# Shaping a nanobody against a bacterial ester cyclase

A lone glutamate stood out at this site on a bacterial ester cyclase, the only charged residue in a patch rich in leucines and prolines.

Target sequence: MSRDNATIVRQFVDDVITQGNIEAAGKYIWEDVVEQVPLPGQGPGLEGLKDILRAMRTGFPDIVFSIQEQITEHDKVASRFEWTGTHNGEFLGIPATGRPVRVWGIVIDRLEEGRIKDTRIIMDTMSLMGQLGVLPPPPTP

Starting nanobody: EVQLVESGGGLVQTGDSLRLSCAASGSIPDDAILAWFRQAPGKQRELVARVAGDGSTDYADFAKVRFTISRDTAKQTVYLQMSSLRPEDTAVYYCAVFQKMRFYWGQGTQVTVSS

Folding the sequences together gives this model.
């Protein structure tokens, strides 16, 4: 009677990230989750991940996180995503710029018993910094 | 963990030159991006110039001719040489380092250019 893992990941993204129900993250993520590619200053476990999600919502209160495609294999879900927001608060040390952003990335989540147990993420942070006007945009391929 | 301290600001007249310095209290990785930003009253903080780990530089349009950023790796210091200063250059100038996907800022130094 378990939901499939891809559905759980989509529900996590919508409920916690887009709708901002960050304190509900434990419904989708184990307390001892391992982030294999932590952001600077990210603490361990669920609390560290919640801190990053709070930081993102502080910087981008209107954040919308959209899964574009998913691939599942055994206990892993790979999600290609795109998020948008307006930079209306501090993020990664950058005071609010008022600029809109659109950032893509990929996350791979491994689930145990319907909750994320470990994760690794990459997003186009250089493009983000370029859109915010603090670094040059990356060269086009 | 890096702390940045700017110095060299002050009150100058239109046409003057000024050299800003930024000393780091910790070790700055050779591949860090170092930058100067400024914030004028009522405006948002804006990039002035940056220098990458490979020595390449980039400048805002207003700074391309009049300002020069440089780095002294041995002293852990970044400089901004400003020339032909104008009243619109009046701002708090901030040193910044970008490393590990995060900006770290100094407390700023005031530059005031009178006519």
């Amino acid at each position: 009677m378990s939901r499939d893992n891809a559905t759980i990941v989509r529900q996590f993204v919508d409920d916690v990230i887009t709708q901002g129900n960050i304190e509900a993250a434990g419904k989708y993520i184990w307390e001892d989750v391992v982030e294999q590619v932590p952001l600077p200053g990210q603490g361990p476990g669920l609390e560290g991940l919640k801190d990053i999600l709070r930081a993102m919502r502080t910087g981008f209160p209107d954040i919308v996180f959209s899964i574009q495609e998913q691939i599942t294999e055994h206990d892993k879900v790979a999600s290609r995503f795109e998020w948008t927001g307006t930079h209306n608060g501090e993020f990664l040390g950058i005071p609010a710029t008022g600029r809109p952003v659109r950032v893509w990335g990929i996350v791979i989540d491994r689930l145990e018993e319907g909750r994320i147990k470990d994760t690794r993420i990459i997003m186009d942070t250089m493009s983000l910094m370029g859109q915010l006007g603090v670094l040059p945009p990356p060269p086009t391929p | 963990e890096v702390q940045l301290v700017e110095s060299g600001g002050g009150l100058v007249q239109t046409g003057d030159s000024l050299r800003l310095s930024c000393a780091a209290s910790g070790s700055i990785p050779d591949d860090a991006i170092l930058a100067w930003f400024r914030q004028a009253p009522g405006k948002q903080r804006e990039l002035v110039a940056r220098v990458a780990g490979d020595g390449s530089t980039d400048y805002a349009d207003f700074a391309k001719v009049r300002f020069t950023i440089s780095r002294d790796t041995a002293k852990q210091t970044v400089y901004l040489q400003m020339s032909s200063l104008r009243p619109e250059d009046t701002a708090v100038y901030y040193c910044a380092v970008f490393q590990k996907m995060r900006f770290y800022w100094g407390q700023g130094t005031q530059v005031t250019v009178s006519s």

All structures and binding effects here were computed, and none was measured. Numbering runs sequentially along each chain, without an antibody scheme. Every change was made in the nanobody, and "the parent" means the best design at that point.

## CDR3 and the neighboring loops

The first mutant changed proline 29 to threonine and methionine 101 to leucine, in a design with no reliable placement on the target. Predicted affinity rose, making this the parent. In CDR3, Leu101 settled against target Pro40 and Thr125, while Thr29 made no lasting contact. That pointed toward the leucine, though neither change was isolated.

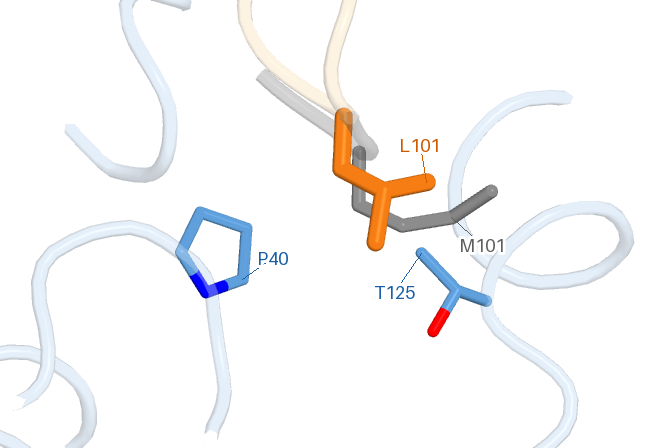
Methionine 101 (gray) to leucine (orange), with target Pro40 and Thr125 in blue. Each close-up shows one of several predicted models, with close polar atoms joined by dashes; the text follows the consensus of the predictions, so the two can differ.

Next came isoleucine 33 to valine and arginine 50 to aspartate. Ile33 in CDR1 had grazed target Leu135, and Arg50 in CDR2 had rested on target Pro136. The mutant ranked lower. Its placement became uncertain, perhaps because shorter side chains covered this nonpolar stretch poorly.

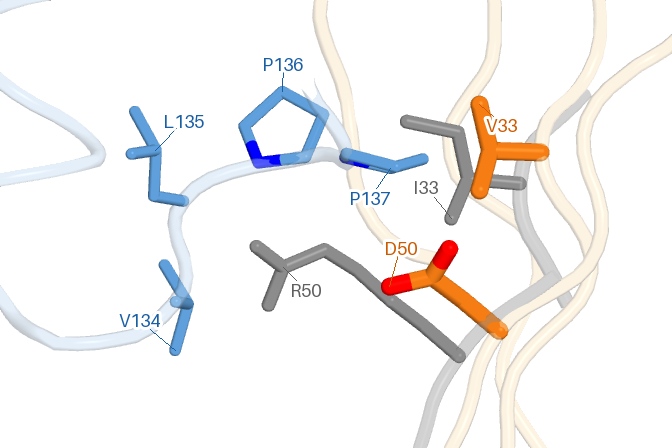
Arginine 50 to aspartate and isoleucine 33 to valine, near target Leu135 and Pro136.

Arginine 50 to tryptophan was paired with aspartate 58 to glutamate. Both old residues met target Pro136, Asp58 only lightly. Predicted affinity held about level, so the parent stayed. Glu58 made no stable contact, but Trp50 lay against the proline, suggesting that this contact needed no positive charge.

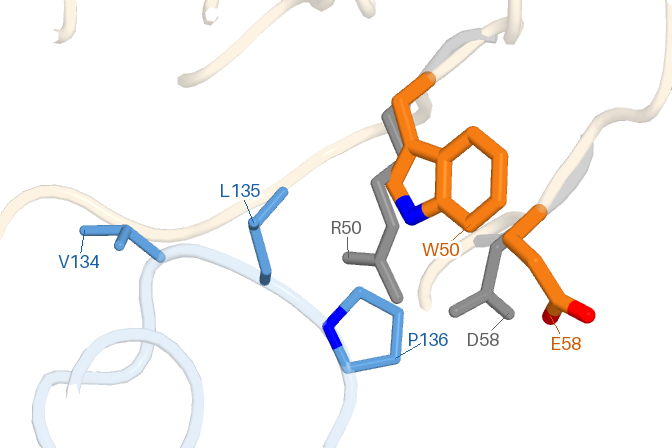
Arginine 50 to tryptophan and aspartate 58 to glutamate, near target Pro136.

Arginine 50 to lysine accompanied phenylalanine 103 to proline. Phe103 had shared a backbone hydrogen bond with target Leu92 and nestled against target Ile94, Val134 and Leu135. Predicted affinity fell steeply, and no dependable complex emerged. Proline lacks both an aromatic ring and a backbone NH, so it may have disrupted both interactions.

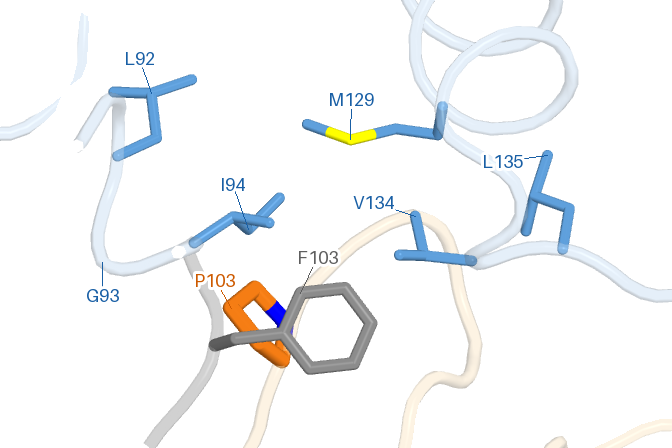
Phenylalanine 103 to proline, among target Leu92, Ile94, Val134 and Leu135.

Aspartate 58 to tyrosine came with arginine 102 to tyrosine, where Arg102 had leaned on target Leu92 and Gly93. The pair was computed to be favorable and was kept. Tyr58 pressed against target Pro136, while Tyr102 added target Pro40 to the arginine's contacts. Aromatic faces pack well on proline rings, a plausible benefit at both positions.

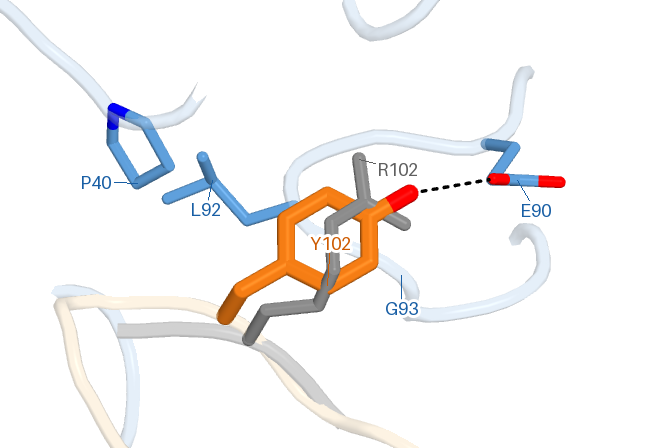
Arginine 102 to tyrosine, beside target Pro40, Leu92 and Gly93.

## The hydrophobic cluster and the Pro136 edge

Isoleucine 33 to serine and phenylalanine 103 to arginine replaced two residues touching target Leu135, with Phe103 now also reaching target Gly93 and Met129. This mutant ranked far lower and could not be placed reliably. Polar groups probably suited this oily surface badly.

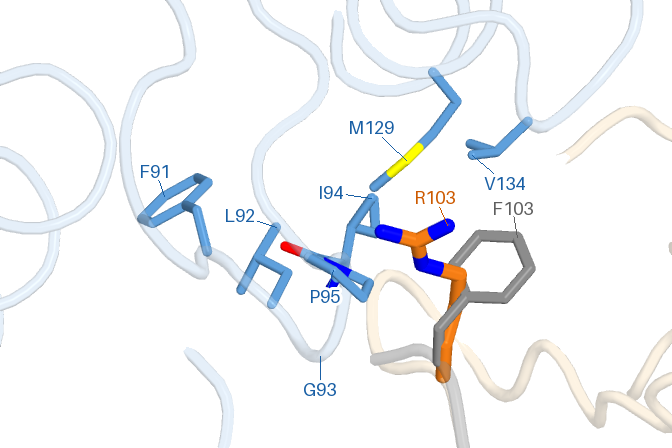
Phenylalanine 103 to arginine, overlaid on the parent's pose near target Ile94, Met129 and Val134.

Another mutant changed arginine 50 to serine and alanine 52 to aspartate. By now Arg50 only brushed target Pro136, and Ala52 had no consistent partner. The changes were expected to help and were carried forward. Neither new residue gained contacts, but nanobody Leu47 reached target Leu135 and Tyr102 left target Pro40. A smaller residue 50 may have let the nanobody settle differently.

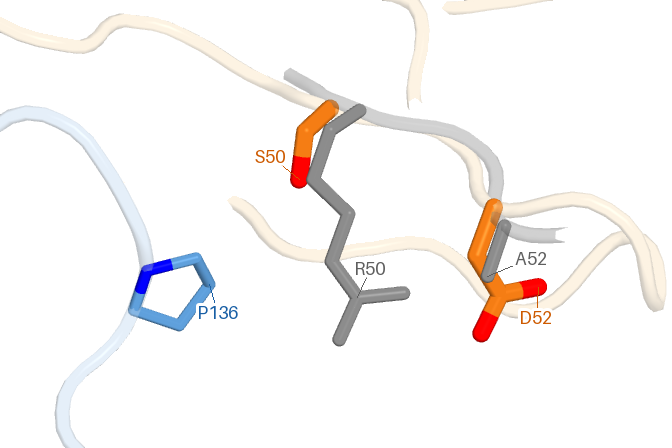
Arginine 50 to serine and alanine 52 to aspartate, with target Pro136.

Tyrosine 102 to arginine and phenylalanine 103 to isoleucine altered both residues lying along target Leu92 and Gly93. Predicted affinity fell sharply. Arg102 merely skimmed that loop, and Ile103 kept the backbone bond but lost target Met129, Val134 and Leu135. Hydrophobicity alone apparently could not replace the ring's reach.

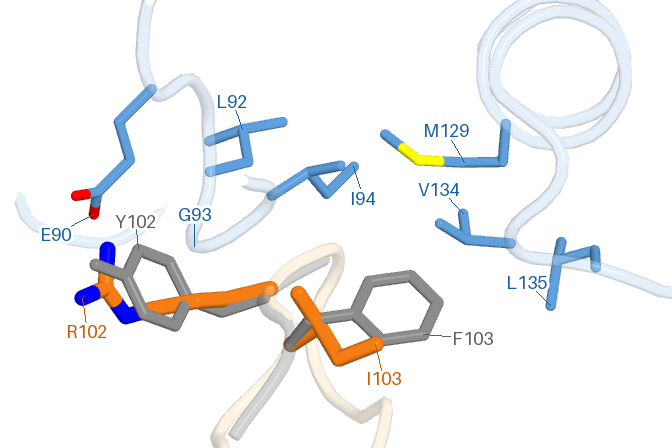
Phenylalanine 103 to isoleucine and tyrosine 102 to arginine, near target Leu92, Gly93 and Met129.

Leucine 34 to alanine, at a position without stable target contact, joined serine 50 to arginine at the fringe of target Pro136. The combination was computed to be strongly unfavorable. Arg50 hydrogen-bonded to the proline's backbone, but nanobody Gln44, Leu47 and Trp105 lost packing against target Thr97, Leu135 and Pro95, respectively. Either the bulky arginine or a loosened nanobody core could have shifted the framework.

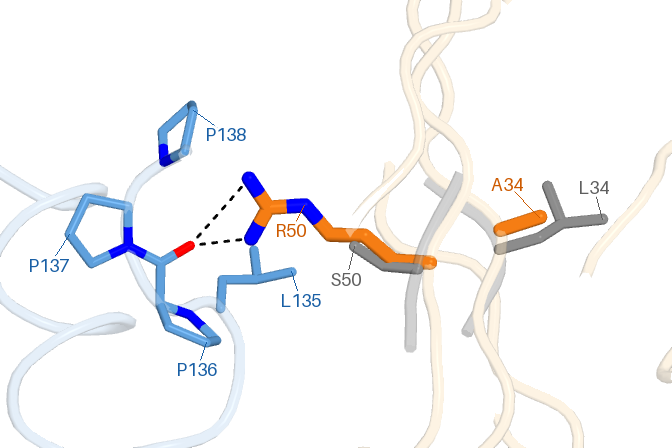
Serine 50 to arginine and leucine 34 to alanine, with target Leu135 through Pro138.

## Along the Glu90 loop

Tyrosine 58 to phenylalanine, on target Pro136, was combined with tyrosine 102 to arginine, on target Leu92 and Gly93. The mutant ranked lower. Phe58 kept its proline contact, while Arg102 gave up Gly93 and formed a salt bridge with target Glu90. Exposed salt bridges compete with water, so this one may have offered little, though the missing hydroxyl at 58 could also have mattered.

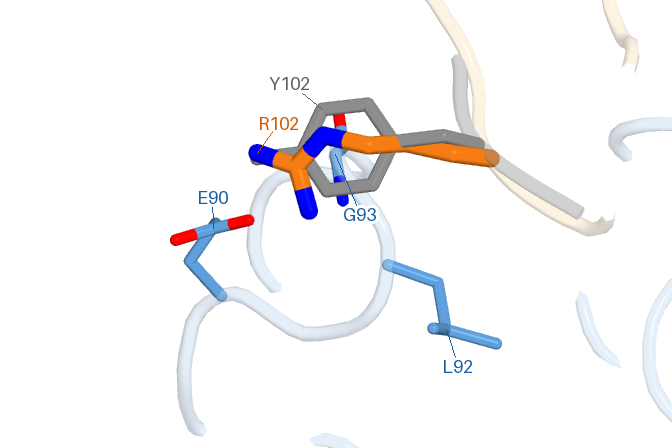
Tyrosine 102 to arginine, beside target Glu90, Leu92 and Gly93.

Tyrosine 102 to arginine appeared again, now with isoleucine 33 to methionine at the contact with target Leu135. Predicted affinity rose, giving a new parent. Arg102 made the same salt bridge, Met33 spanned target Leu135 and Pro136, and nanobody Phe98 gained target Met126. Since the arginine featured in both outcomes, methionine's longer reach seemed the likelier contributor.

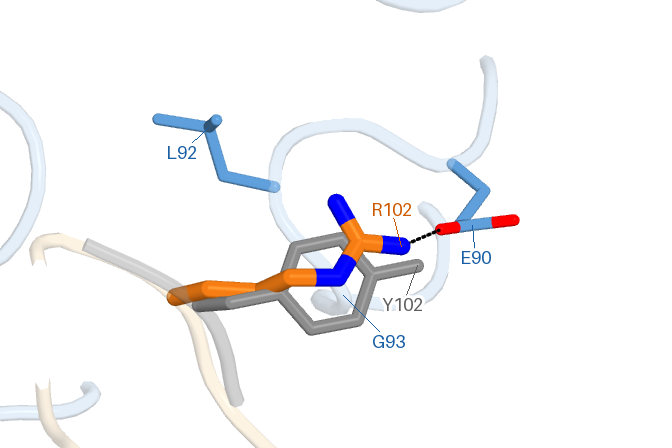
Tyrosine 102 to arginine in this mutant, with target Glu90 and Leu92.

Serine 50 to arginine was then tried with phenylalanine 103 to methionine, altering a light touch on target Pro136 and the broad contact with the hydrophobic cluster. This was expected to hurt badly. Met103 retained the backbone bond but lost target Gly93, Met129 and Leu135. Arg50 lay on Pro136 while Met33 lost it, suggesting competition for that proline.

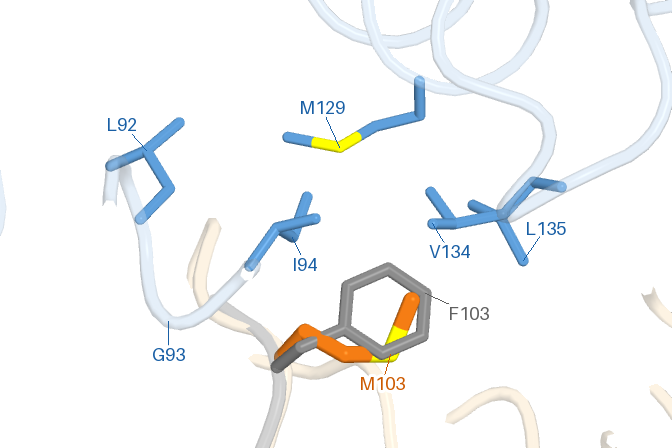
Phenylalanine 103 to methionine, among target Ile94, Met129, Val134 and Leu135.

The same serine 50 to arginine change accompanied leucine 101 to methionine, where Leu101 had touched target Thr125. The result ranked far below the parent. Met101 contacted both target Pro40 and Thr125, so its contacts did not explain the fall. As Arg50 moved onto target Pro136, however, Met33 lost that residue and Tyr58 lost target Pro137, again hinting at crowding.

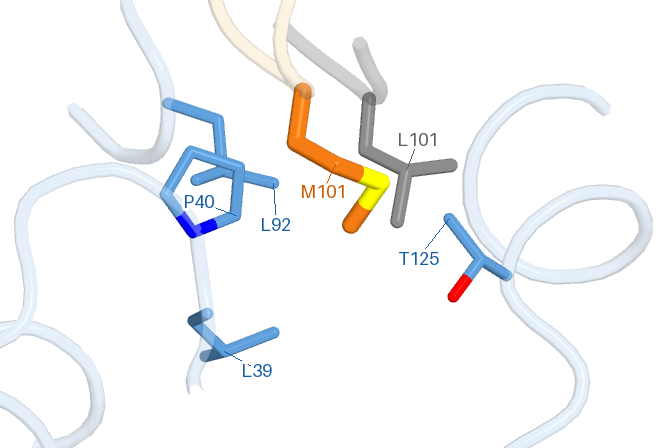
Leucine 101 to methionine, near target Pro40 and Thr125.

## Around Met129 and Leu92

Methionine 33 to tyrosine and phenylalanine 103 to leucine replaced two side chains that shared target Leu135. Predicted affinity dropped a long way. Tyr33 preserved the methionine's contacts and added a hydrogen bond to the backbone of target Val134. Leu103, though, missed target Gly93, Met129 and Leu135, and Arg102's salt bridge disappeared. Poorer coverage of the cluster was a likely cause.

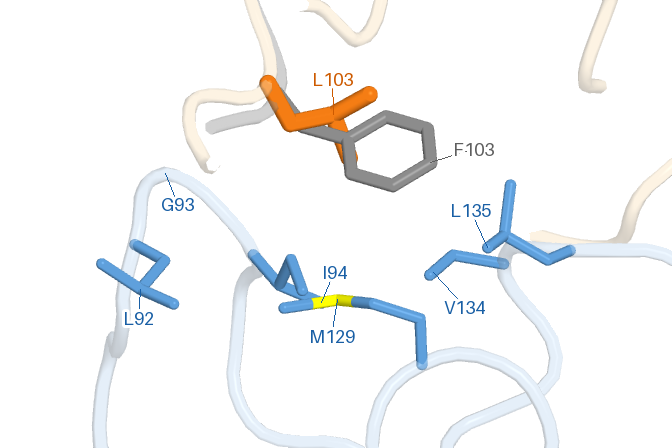
Phenylalanine 103 to leucine, with target Ile94, Met129, Val134 and Leu135.

Arginine 102 to glutamate changed the partner of target Glu90, while phenylalanine 103 to valine changed the cluster's occupant. Together they were computed to be highly unfavorable, leaving no trustworthy binding mode. Repulsion from Glu90 and an underfilled cluster were both plausible.

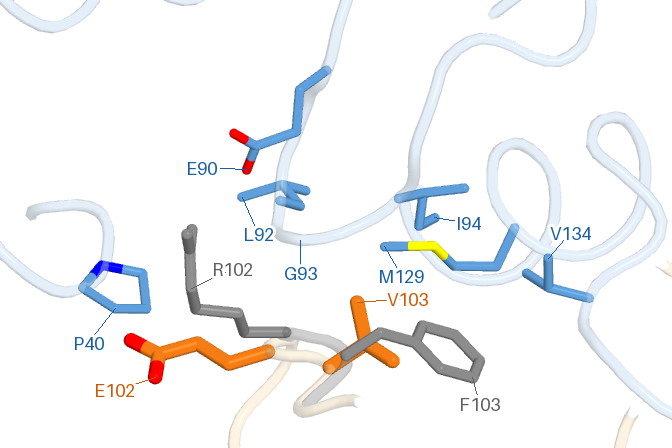
Phenylalanine 103 to valine and arginine 102 to glutamate, overlaid on the parent's pose near target Glu90 and Ile94.

Phenylalanine 98 to tyrosine came with arginine 102 to tyrosine. Phe98 had touched target Met126, Met129 and Leu135, and Arg102 had engaged target Glu90 and Leu92. The mutant ranked higher and became the parent. Tyr98 kept Met129 and Leu135, and Tyr102 covered target Pro40, Leu92 and Gly93. Nanobody Gln44 and Leu101 also regained target Thr97 and Pro40, so broader packing may have outweighed the lost salt bridge.

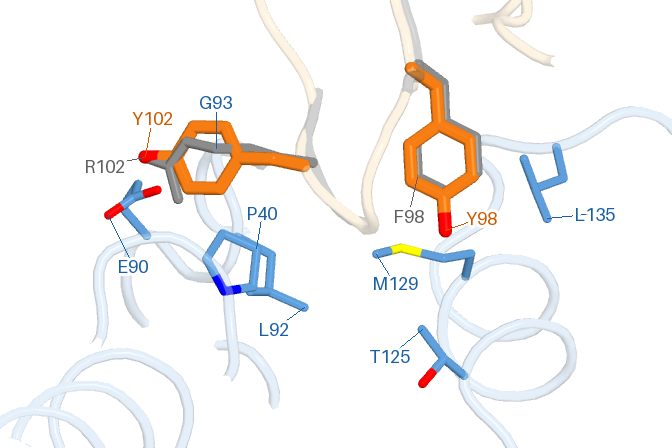
Arginine 102 to tyrosine and phenylalanine 98 to tyrosine, near target Pro40, Leu92 and Met129.

Serine 50 to isoleucine, beside target Pro136, was paired with tyrosine 102 to asparagine, at the contact with target Pro40, Leu92 and Gly93. A large fall in predicted affinity followed. With no reliable placement to inspect, lost ring packing and an awkward branched residue at 50 remained guesses.

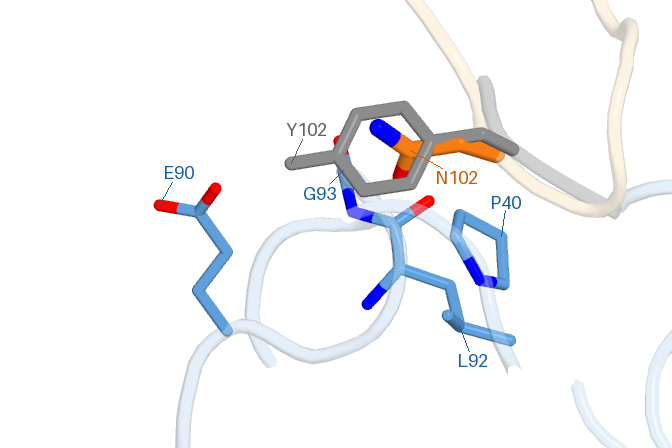
Tyrosine 102 to asparagine, beside target Pro40, Leu92 and Gly93.

At those same contacts, another mutant changed serine 50 to arginine and tyrosine 102 to arginine. It ranked much lower. Arg50 hydrogen-bonded to the backbone of target Pro136 and Arg102 paired with target Glu90, but Met33 lost Pro136 and position 102 lost target Pro40. The new polar bonds apparently failed to repay the packing.

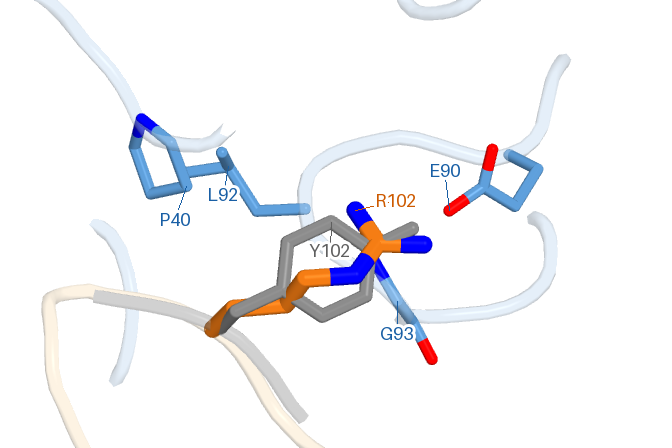
Tyrosine 102 to arginine, with target Pro40, Glu90, Leu92 and Gly93.

## The whole interface

The best design ranked far above the start and had a confidently predicted interface. It carried the new residues Thr29, Met33, Ser50, Asp52, Tyr58, Tyr98, Leu101 and Tyr102.

Final sequence: EVQLVESGGGLVQTGDSLRLSCAASGSITDDAMLAWFRQAPGKQRELVASVDGDGSTYYADFAKVRFTISRDTAKQTVYLQMSSLRPEDTAVYYCAVYQKLYFYWGQGTQVTVSS

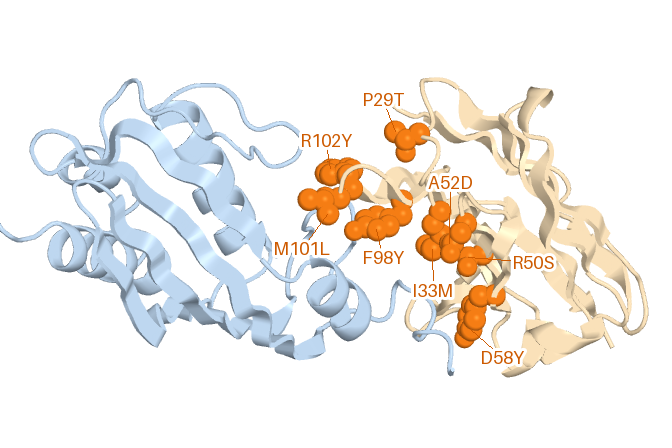
The final complex, with the target pale blue, the nanobody pale orange and the changed side chains as orange spheres.

The predictions favored broad nonpolar packing centered on nanobody Phe103, with its backbone bonded to target Leu92 and its ring among target Ile94, Met129 and Val134. Around it, they favored Leu101 and Tyr102 against target Pro40, an aromatic residue at 98 against target Met129, and flexible Met33 and aromatic Tyr58 along target Leu135 to Pro137. Framework Phe37 and Leu47 added packing, while Gln44 and Trp105 hydrogen-bonded to the target's backbone.

Because changes came in pairs, individual effects remained inferences. Still, every mutant that replaced Phe103 ranked far lower, as did every one that put arginine or isoleucine in place of Ser50. The predictions thus favored keeping the ring at 103 and a small residue at 50, and generally avoiding polar bonds gained at the expense of packing.